Client: How does a binder grip a helical surface where an exposed tryptophan and other greasy side chains lie among charged groups? That is the site on our target, an HPt (histidine-containing phosphotransfer) domain-containing protein from Propionibrio's namesake genus, Propionivibrio.

The target sequence is MNEVKQDAAVRQQESAGTTSTSSALASLRRIRIDEALARFGGDQERYIHWLIEFTEHGPNAAAQIRQAITNGTIDAATKLAHALKGRTGMLGMGELHAICQTLELALRSGDPPLMWLEELETAVDEMRAQITTALGPGR

The starting minibinder, of 81 residues, is SFKAKMSEADRRALSALKNILKRIPDDKEDNDDYYSPIIKQLEKYYERYKKGNEKAEKALEDAKKSKDLDAVKKAIEEIAA

Consultant: It has to cover the nonpolar surface without stranding the polar groups, and here it uses its first two helices. Every structure and outcome we discuss is computed, with no measurement behind it. Each candidate is built on the reference, the best design so far, and compared with it.

Client: Take L17N+N19Q. The binder's Leu17 rests on the target's Trp116, and its Asn19 grazes the target's Asp111.

Consultant: This is expected to hurt badly, and no reliable binding arrangement emerges. A polar amide is probably a poor cover for tryptophan, though either change could be responsible.

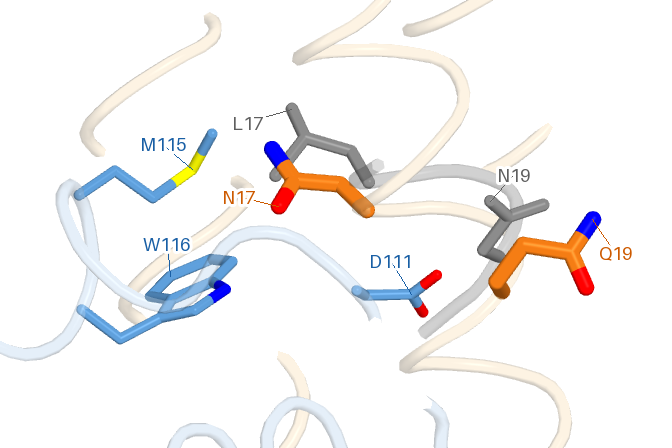
L17N+N19Q overlaid on the reference pose near Asp111, Met115 and Trp116, with old side chains gray, new ones orange and target residues blue. Here and below, any dashes link polar atoms that lie close in one sampled model; the discussion ignores those that don't recur across predictions.

Client: What about A13M+I20F+Q41M? Ala13 brushes the target's Met115, Ile20 packs against its Thr102, Ala106 and Trp116, and Gln41 lies on its Met115 and Trp116 while hydrogen-bonding to Glu119.

Consultant: These are expected to hurt greatly, leaving the binder's placement uncertain. Phenylalanine may crowd the space isoleucine fills, and methionine cannot donate glutamine's hydrogen bond.

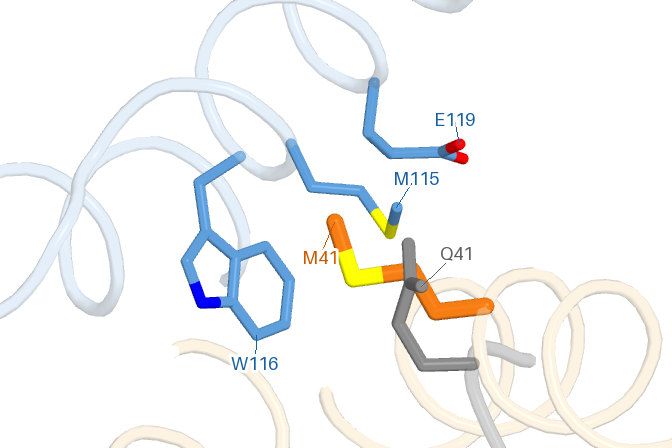
Q41M beside the target's Met115, Trp116 and Glu119.

Client: And D33I+I38L? Asp33 forms a salt bridge with the target's Arg32 and sits against its Gly94, while Ile38 just reaches its Trp116.

Consultant: The pair is expected to hurt severely, with no dependable pose. Losing the charge that pairs with arginine is a plausible cause.

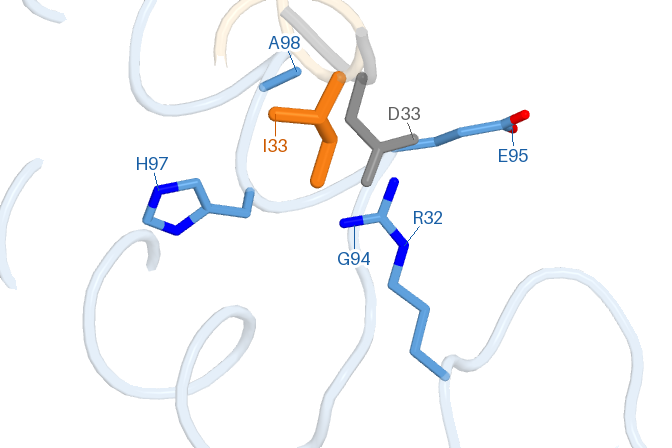
D33I overlaid on the reference pose near the target's Arg32, Gly94 and Ala98.

Client: I20H+R23Q replaces Ile20, on the target's Thr102, Ala106 and Trp116, and Arg23, which hydrogen-bonds to its Ser109 and pairs with its Asp111.

Consultant: That is expected to hurt, and the docking becomes unclear. Histidine brings a polar ring to a largely greasy spot, and glutamine cannot make a salt bridge; either might matter.

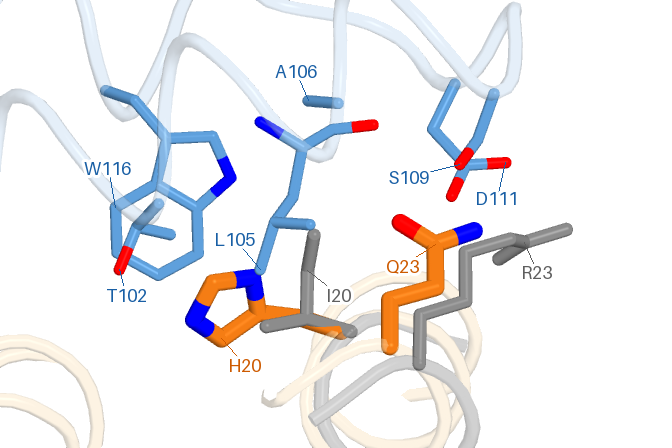
I20H+R23Q overlaid on the reference pose near the target's Thr102, Ser109, Asp111 and Trp116.

Client: How does D33S+Y34D+P37D fare? Asp33 pairs with the target's Arg32, Tyr34 leans on its Gln101, and Pro37 contacts its Ala98, Ile99 and Trp116.

Consultant: It is expected to hurt, and the complex has no trustworthy geometry. Besides removing the salt bridge, it would put a carboxylate against nonpolar side chains, which is usually costly.

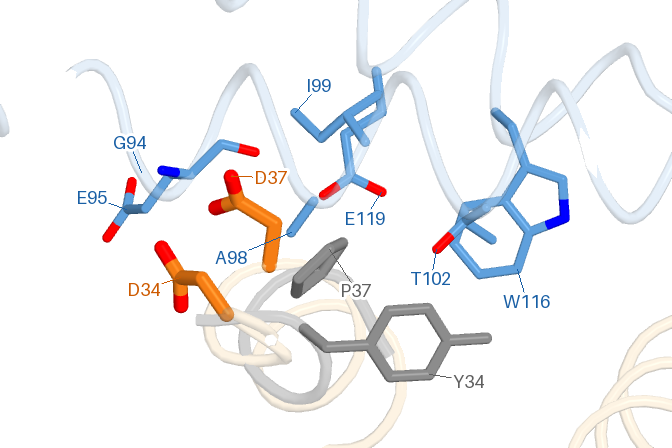
P37D+Y34D overlaid on the reference pose near the target's Ala98, Ile99 and Trp116.

Client: D33V+P37A changes the partner of the target's Arg32 and the proline over its Ala98, Ile99 and Trp116.

Consultant: Together they are expected to hurt a great deal. With no convincing pose, I can only infer that the missing charge, the smaller side chain at 37, or both loosen the grip.

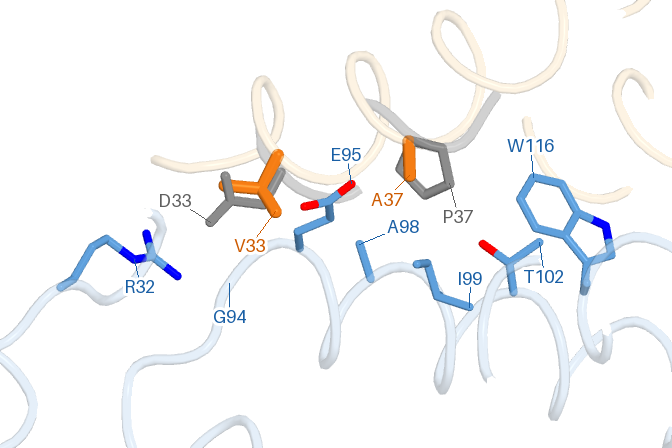
D33V+P37A beside the target's Arg32, Ala98, Ile99 and Trp116.

Client: Consider A16G+Y34A+P37V. Ala16 skims the target's Pro112 and Met115, Tyr34 lies against its Gln101, and Pro37 covers its Ala98, Ile99 and Trp116.

Consultant: These are expected to help greatly, and the candidate becomes the reference. Val37 keeps proline's three partners, Ala34 only brushes the target's Ala98 and Gln101, and Gly16 grazes its Asp111. The binder's Asn19 now packs against Asp111, its Ile38 against Trp116, and its Lys40 pairs with Glu119, although Arg23 loses its salt bridge. Trimming two side chains may let the helices settle, and valine restores a backbone NH that proline lacks. No single change can take the credit.

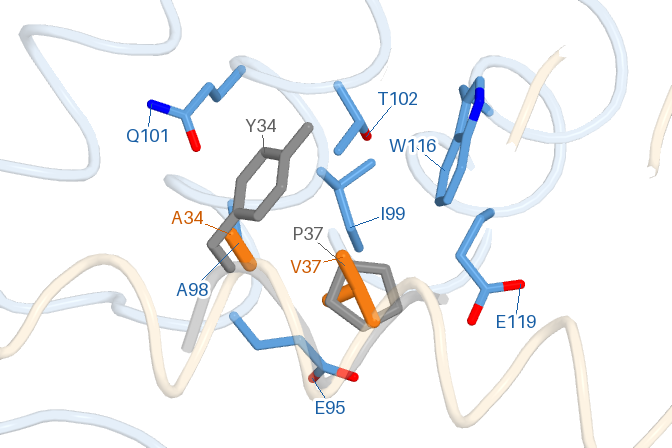
P37V+Y34A beside the target's Ala98, Ile99, Gln101 and Trp116.

Client: What of G16A+I20L+V37L? Gly16 is just within reach of the target's Asp111, Ile20 now rests on its Thr102, Leu105 and Trp116, and Val37 on its Ala98, Ile99 and Trp116.

Consultant: The set is expected to hurt badly. Leu20 keeps the same partners, but Leu37 trades the target's Ala98 for Thr102. The binder's Asn19 loses its packing and hydrogen bond with Asp111, and Ile38 leaves Trp116. Extra bulk may be disturbing the fit.

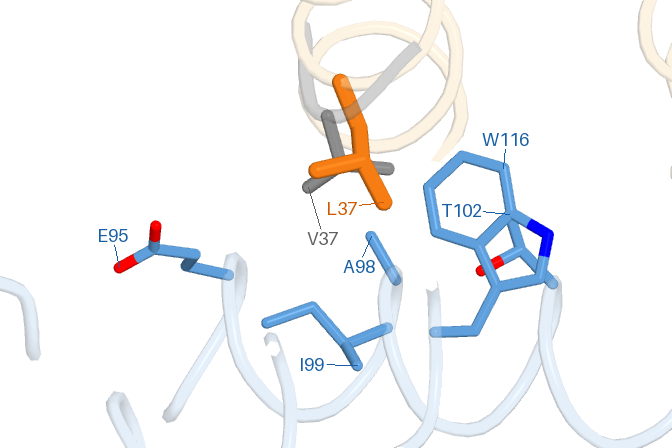
V37L beside the target's Ala98, Ile99, Thr102 and Trp116.

Client: G16A+D33N alters the glycine near the target's Asp111 and the aspartate on its Arg32 and Gly94.

Consultant: This is expected to hurt heavily. Asn33 stays against Gly94 but forms no salt bridge. Ala16 presses on Asp111, while the binder's Asn19 and Ile38 lose their contacts as before. Both candidates restoring Ala16 share those losses, suggesting that its methyl group interferes.

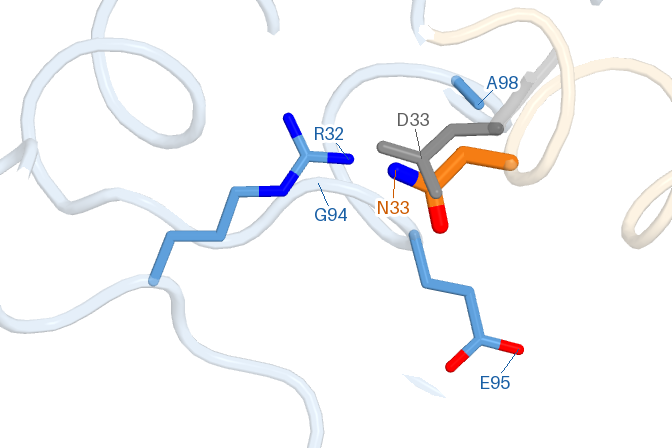
D33N beside the target's Arg32 and Gly94.

Client: How about L17F+P25R? Leu17 now lies across the target's Met115 and Trp116, and Pro25, in a binder loop, brushes its Gln101.

Consultant: They are expected to hurt. Phe17 keeps both partners, and Arg25 finds no lasting contact. The ring may fit less well, or the loop may miss proline's rigidity; the contacts don't settle it.

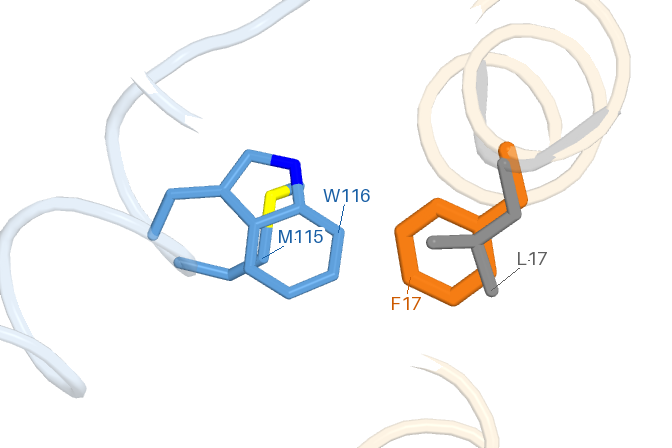
L17F beside the target's Met115 and Trp116.

Client: And L17I+E29G? Leu17 covers the target's Met115 and Trp116, while the loop residue Glu29 makes no steady contact with the target.

Consultant: This pair is expected to help, so both changes enter the reference. Ile17 keeps the same partners, Gly29 stays clear of the target, and the binder's Ile38 stops packing on Trp116. The contacts don't explain the gain, which might come from isoleucine's shape or a freer loop.

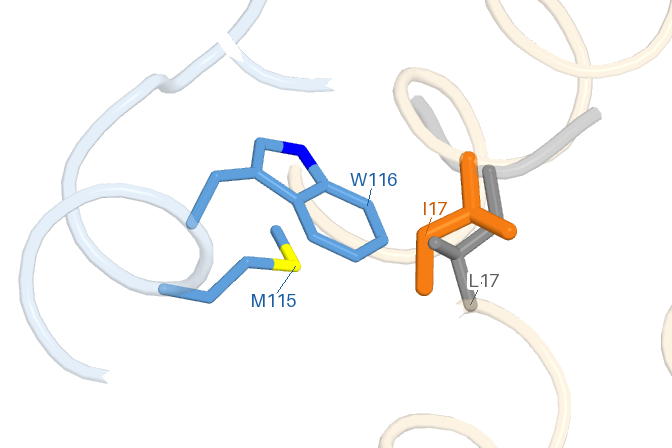
L17I beside the target's Met115 and Trp116.

Client: Take A13V+D33V+Q41F. Ala13 skims the target's Pro112 and Met115, Asp33 pairs with its Arg32, and Gln41 spans its Met115, Trp116 and Glu119.

Consultant: The three are expected to hurt severely, and no credible pose remains. They remove the groups making a salt bridge and a hydrogen bond, for which added greasy surface apparently cannot compensate.

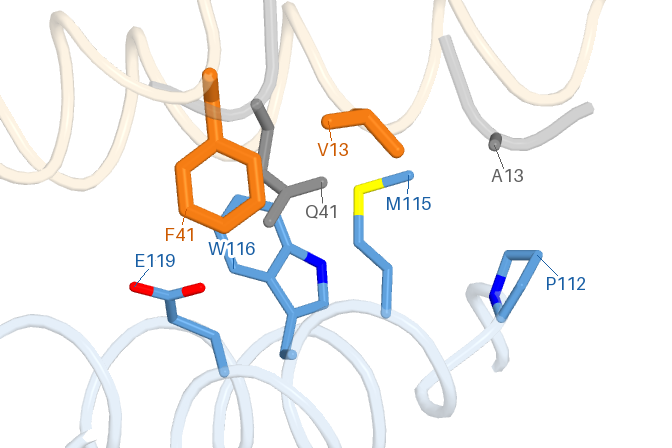
Q41F+A13V beside the target's Pro112, Met115, Trp116 and Glu119.

Client: In R12S+I38Y, the old Arg12 lightly touches the target's Pro112, and Ile38 its Trp116.

Consultant: That is expected to hurt greatly. Ser12 has no steady partner, while Tyr38 packs against the target's Thr102 and Trp116 and hydrogen-bonds to Thr102. The binder's Val37 reaches Glu95 and its Arg23 regains Asp111, but Arg23 leaves Leu105 and Asn19 loses Asp111. The large ring may gain its contacts by displacing the first helix.

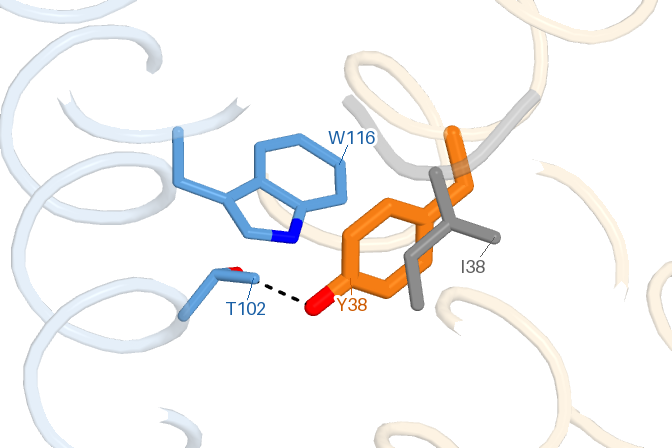
I38Y beside the target's Thr102 and Trp116.

Client: What happens with I20P+R23M? Ile20 sits among the target's Thr102, Leu105, Ala106 and Trp116, and Arg23 lies on its Leu105.

Consultant: These are expected to hurt badly. Met23 keeps Leu105, but Pro20 retains only Thr102. The binder shifts, its Val37 moving from the target's Ala98 toward Glu95. Proline probably distorts the helix and leaves the hollow underfilled.

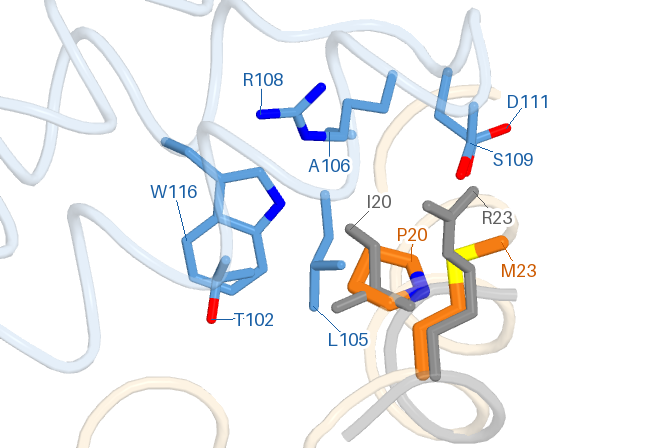
I20P+R23M beside the target's Thr102, Leu105, Ala106 and Trp116.

Client: And R23K+A34S? Arg23 rests on the target's Leu105, and Ala34 grazes its Ala98 and Gln101.

Consultant: The pair is expected to make little difference, so the reference stays. Lys23 still covers Leu105, presumably with its hydrocarbon stem. Ser34 hydrogen-bonds to Gln101, and the binder's Asp30 pairs with the target's Arg32. Such exposed polar contacts may do little more than replace interactions with water.

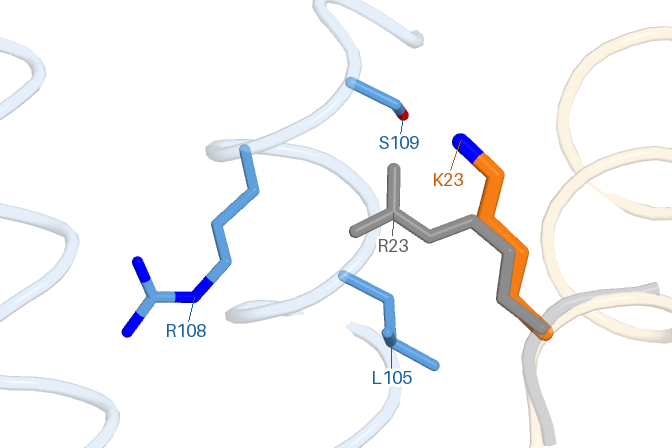
R23K beside the target's Leu105, Arg108 and Ser109.

Client: Consider N19T+I20M+Y45R. Asn19 packs against and hydrogen-bonds to the target's Asp111, Ile20 touches its Thr102, Leu105, Ala106 and Trp116, and Tyr45 brushes its Met115.

Consultant: This is expected to hurt a great deal. Met20 keeps all four partners and Arg45 still brushes Met115, but Thr19 scarcely reaches Asp111. The binder's Arg23 regains its salt bridge there without rescuing the candidate. The lost hydrogen bond or methionine's flexibility could be the cost.

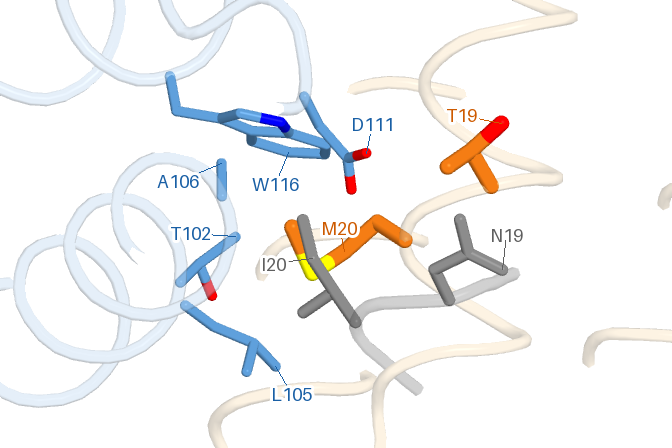
I20M+N19T beside the target's Thr102, Leu105, Asp111 and Trp116.

Client: What about A4E+I20L+E78L? Neither Ala4 nor Glu78 steadily touches the target, while Ile20 has those same four partners.

Consultant: The combination is expected to hurt. Glu4 and Leu78 remain off the interface, Leu20 loses the target's Thr102, and the binder's Asn19 no longer packs against Asp111. Isoleucine's branching probably suits this hollow better, although the distant changes could contribute.

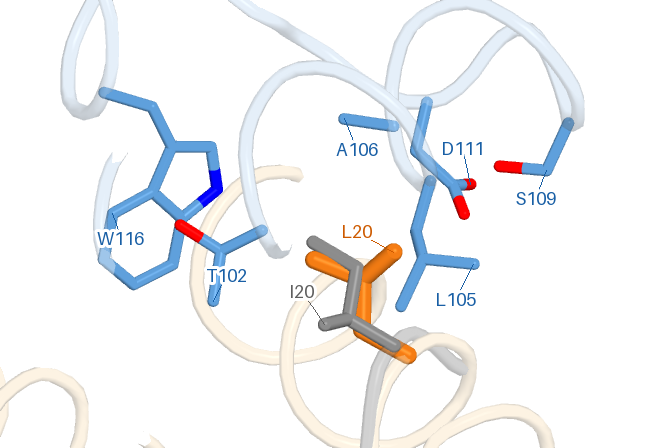
I20L beside the target's Thr102, Leu105, Ala106 and Trp116.

Client: Which design comes out best overall?

Consultant: The one carrying A16G+L17I+E29G+Y34A+P37V. It is predicted to be far better than the start, with a confidently modelled interface.

Its sequence is SFKAKMSEADRRALSGIKNILKRIPDDKGDNDDAYSVIIKQLEKYYERYKKGNEKAEKALEDAKKSKDLDAVKKAIEEIAA

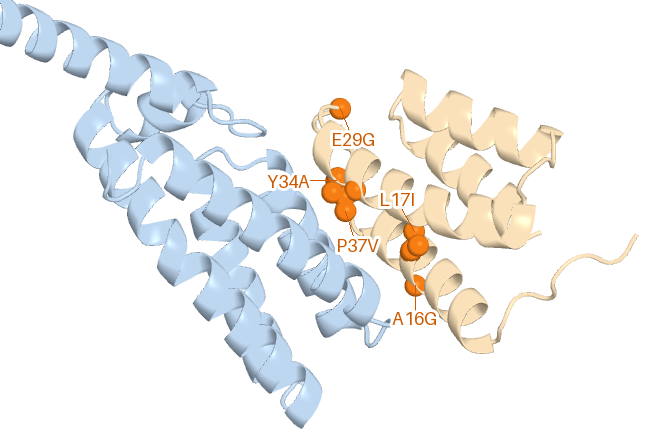
The whole final complex, with the target pale blue, the binder pale orange and the side chains that differ from the start as orange spheres.

Client: So what does this target want from a binder?

Consultant: The predictions favor compact, branched, nonpolar side chains around the target's Trp116. The binder's Ile17 also covers Met115, Ile20 reaches Thr102, Leu105 and Ala106, and Val37 lies on Ala98 and Ile99.

Around that core, they favor matched polar partners: the binder's Asp33 for the target's Arg32, Asn19 for Asp111, and Lys40 and Gln41 for Glu119, with Gln41 also resting on Met115 and Trp116. Glycine suits binder position 16, a small residue suits 34, and either arginine or lysine can cover the target's Leu105 from 23.

The changes all come in groups, so individual effects remain inferences. Still, the predictions argue against polar groups or large rings in the core, proline at 20, tyrosine at 38, and giving up the charge at 33 or the amides at 19 and 41.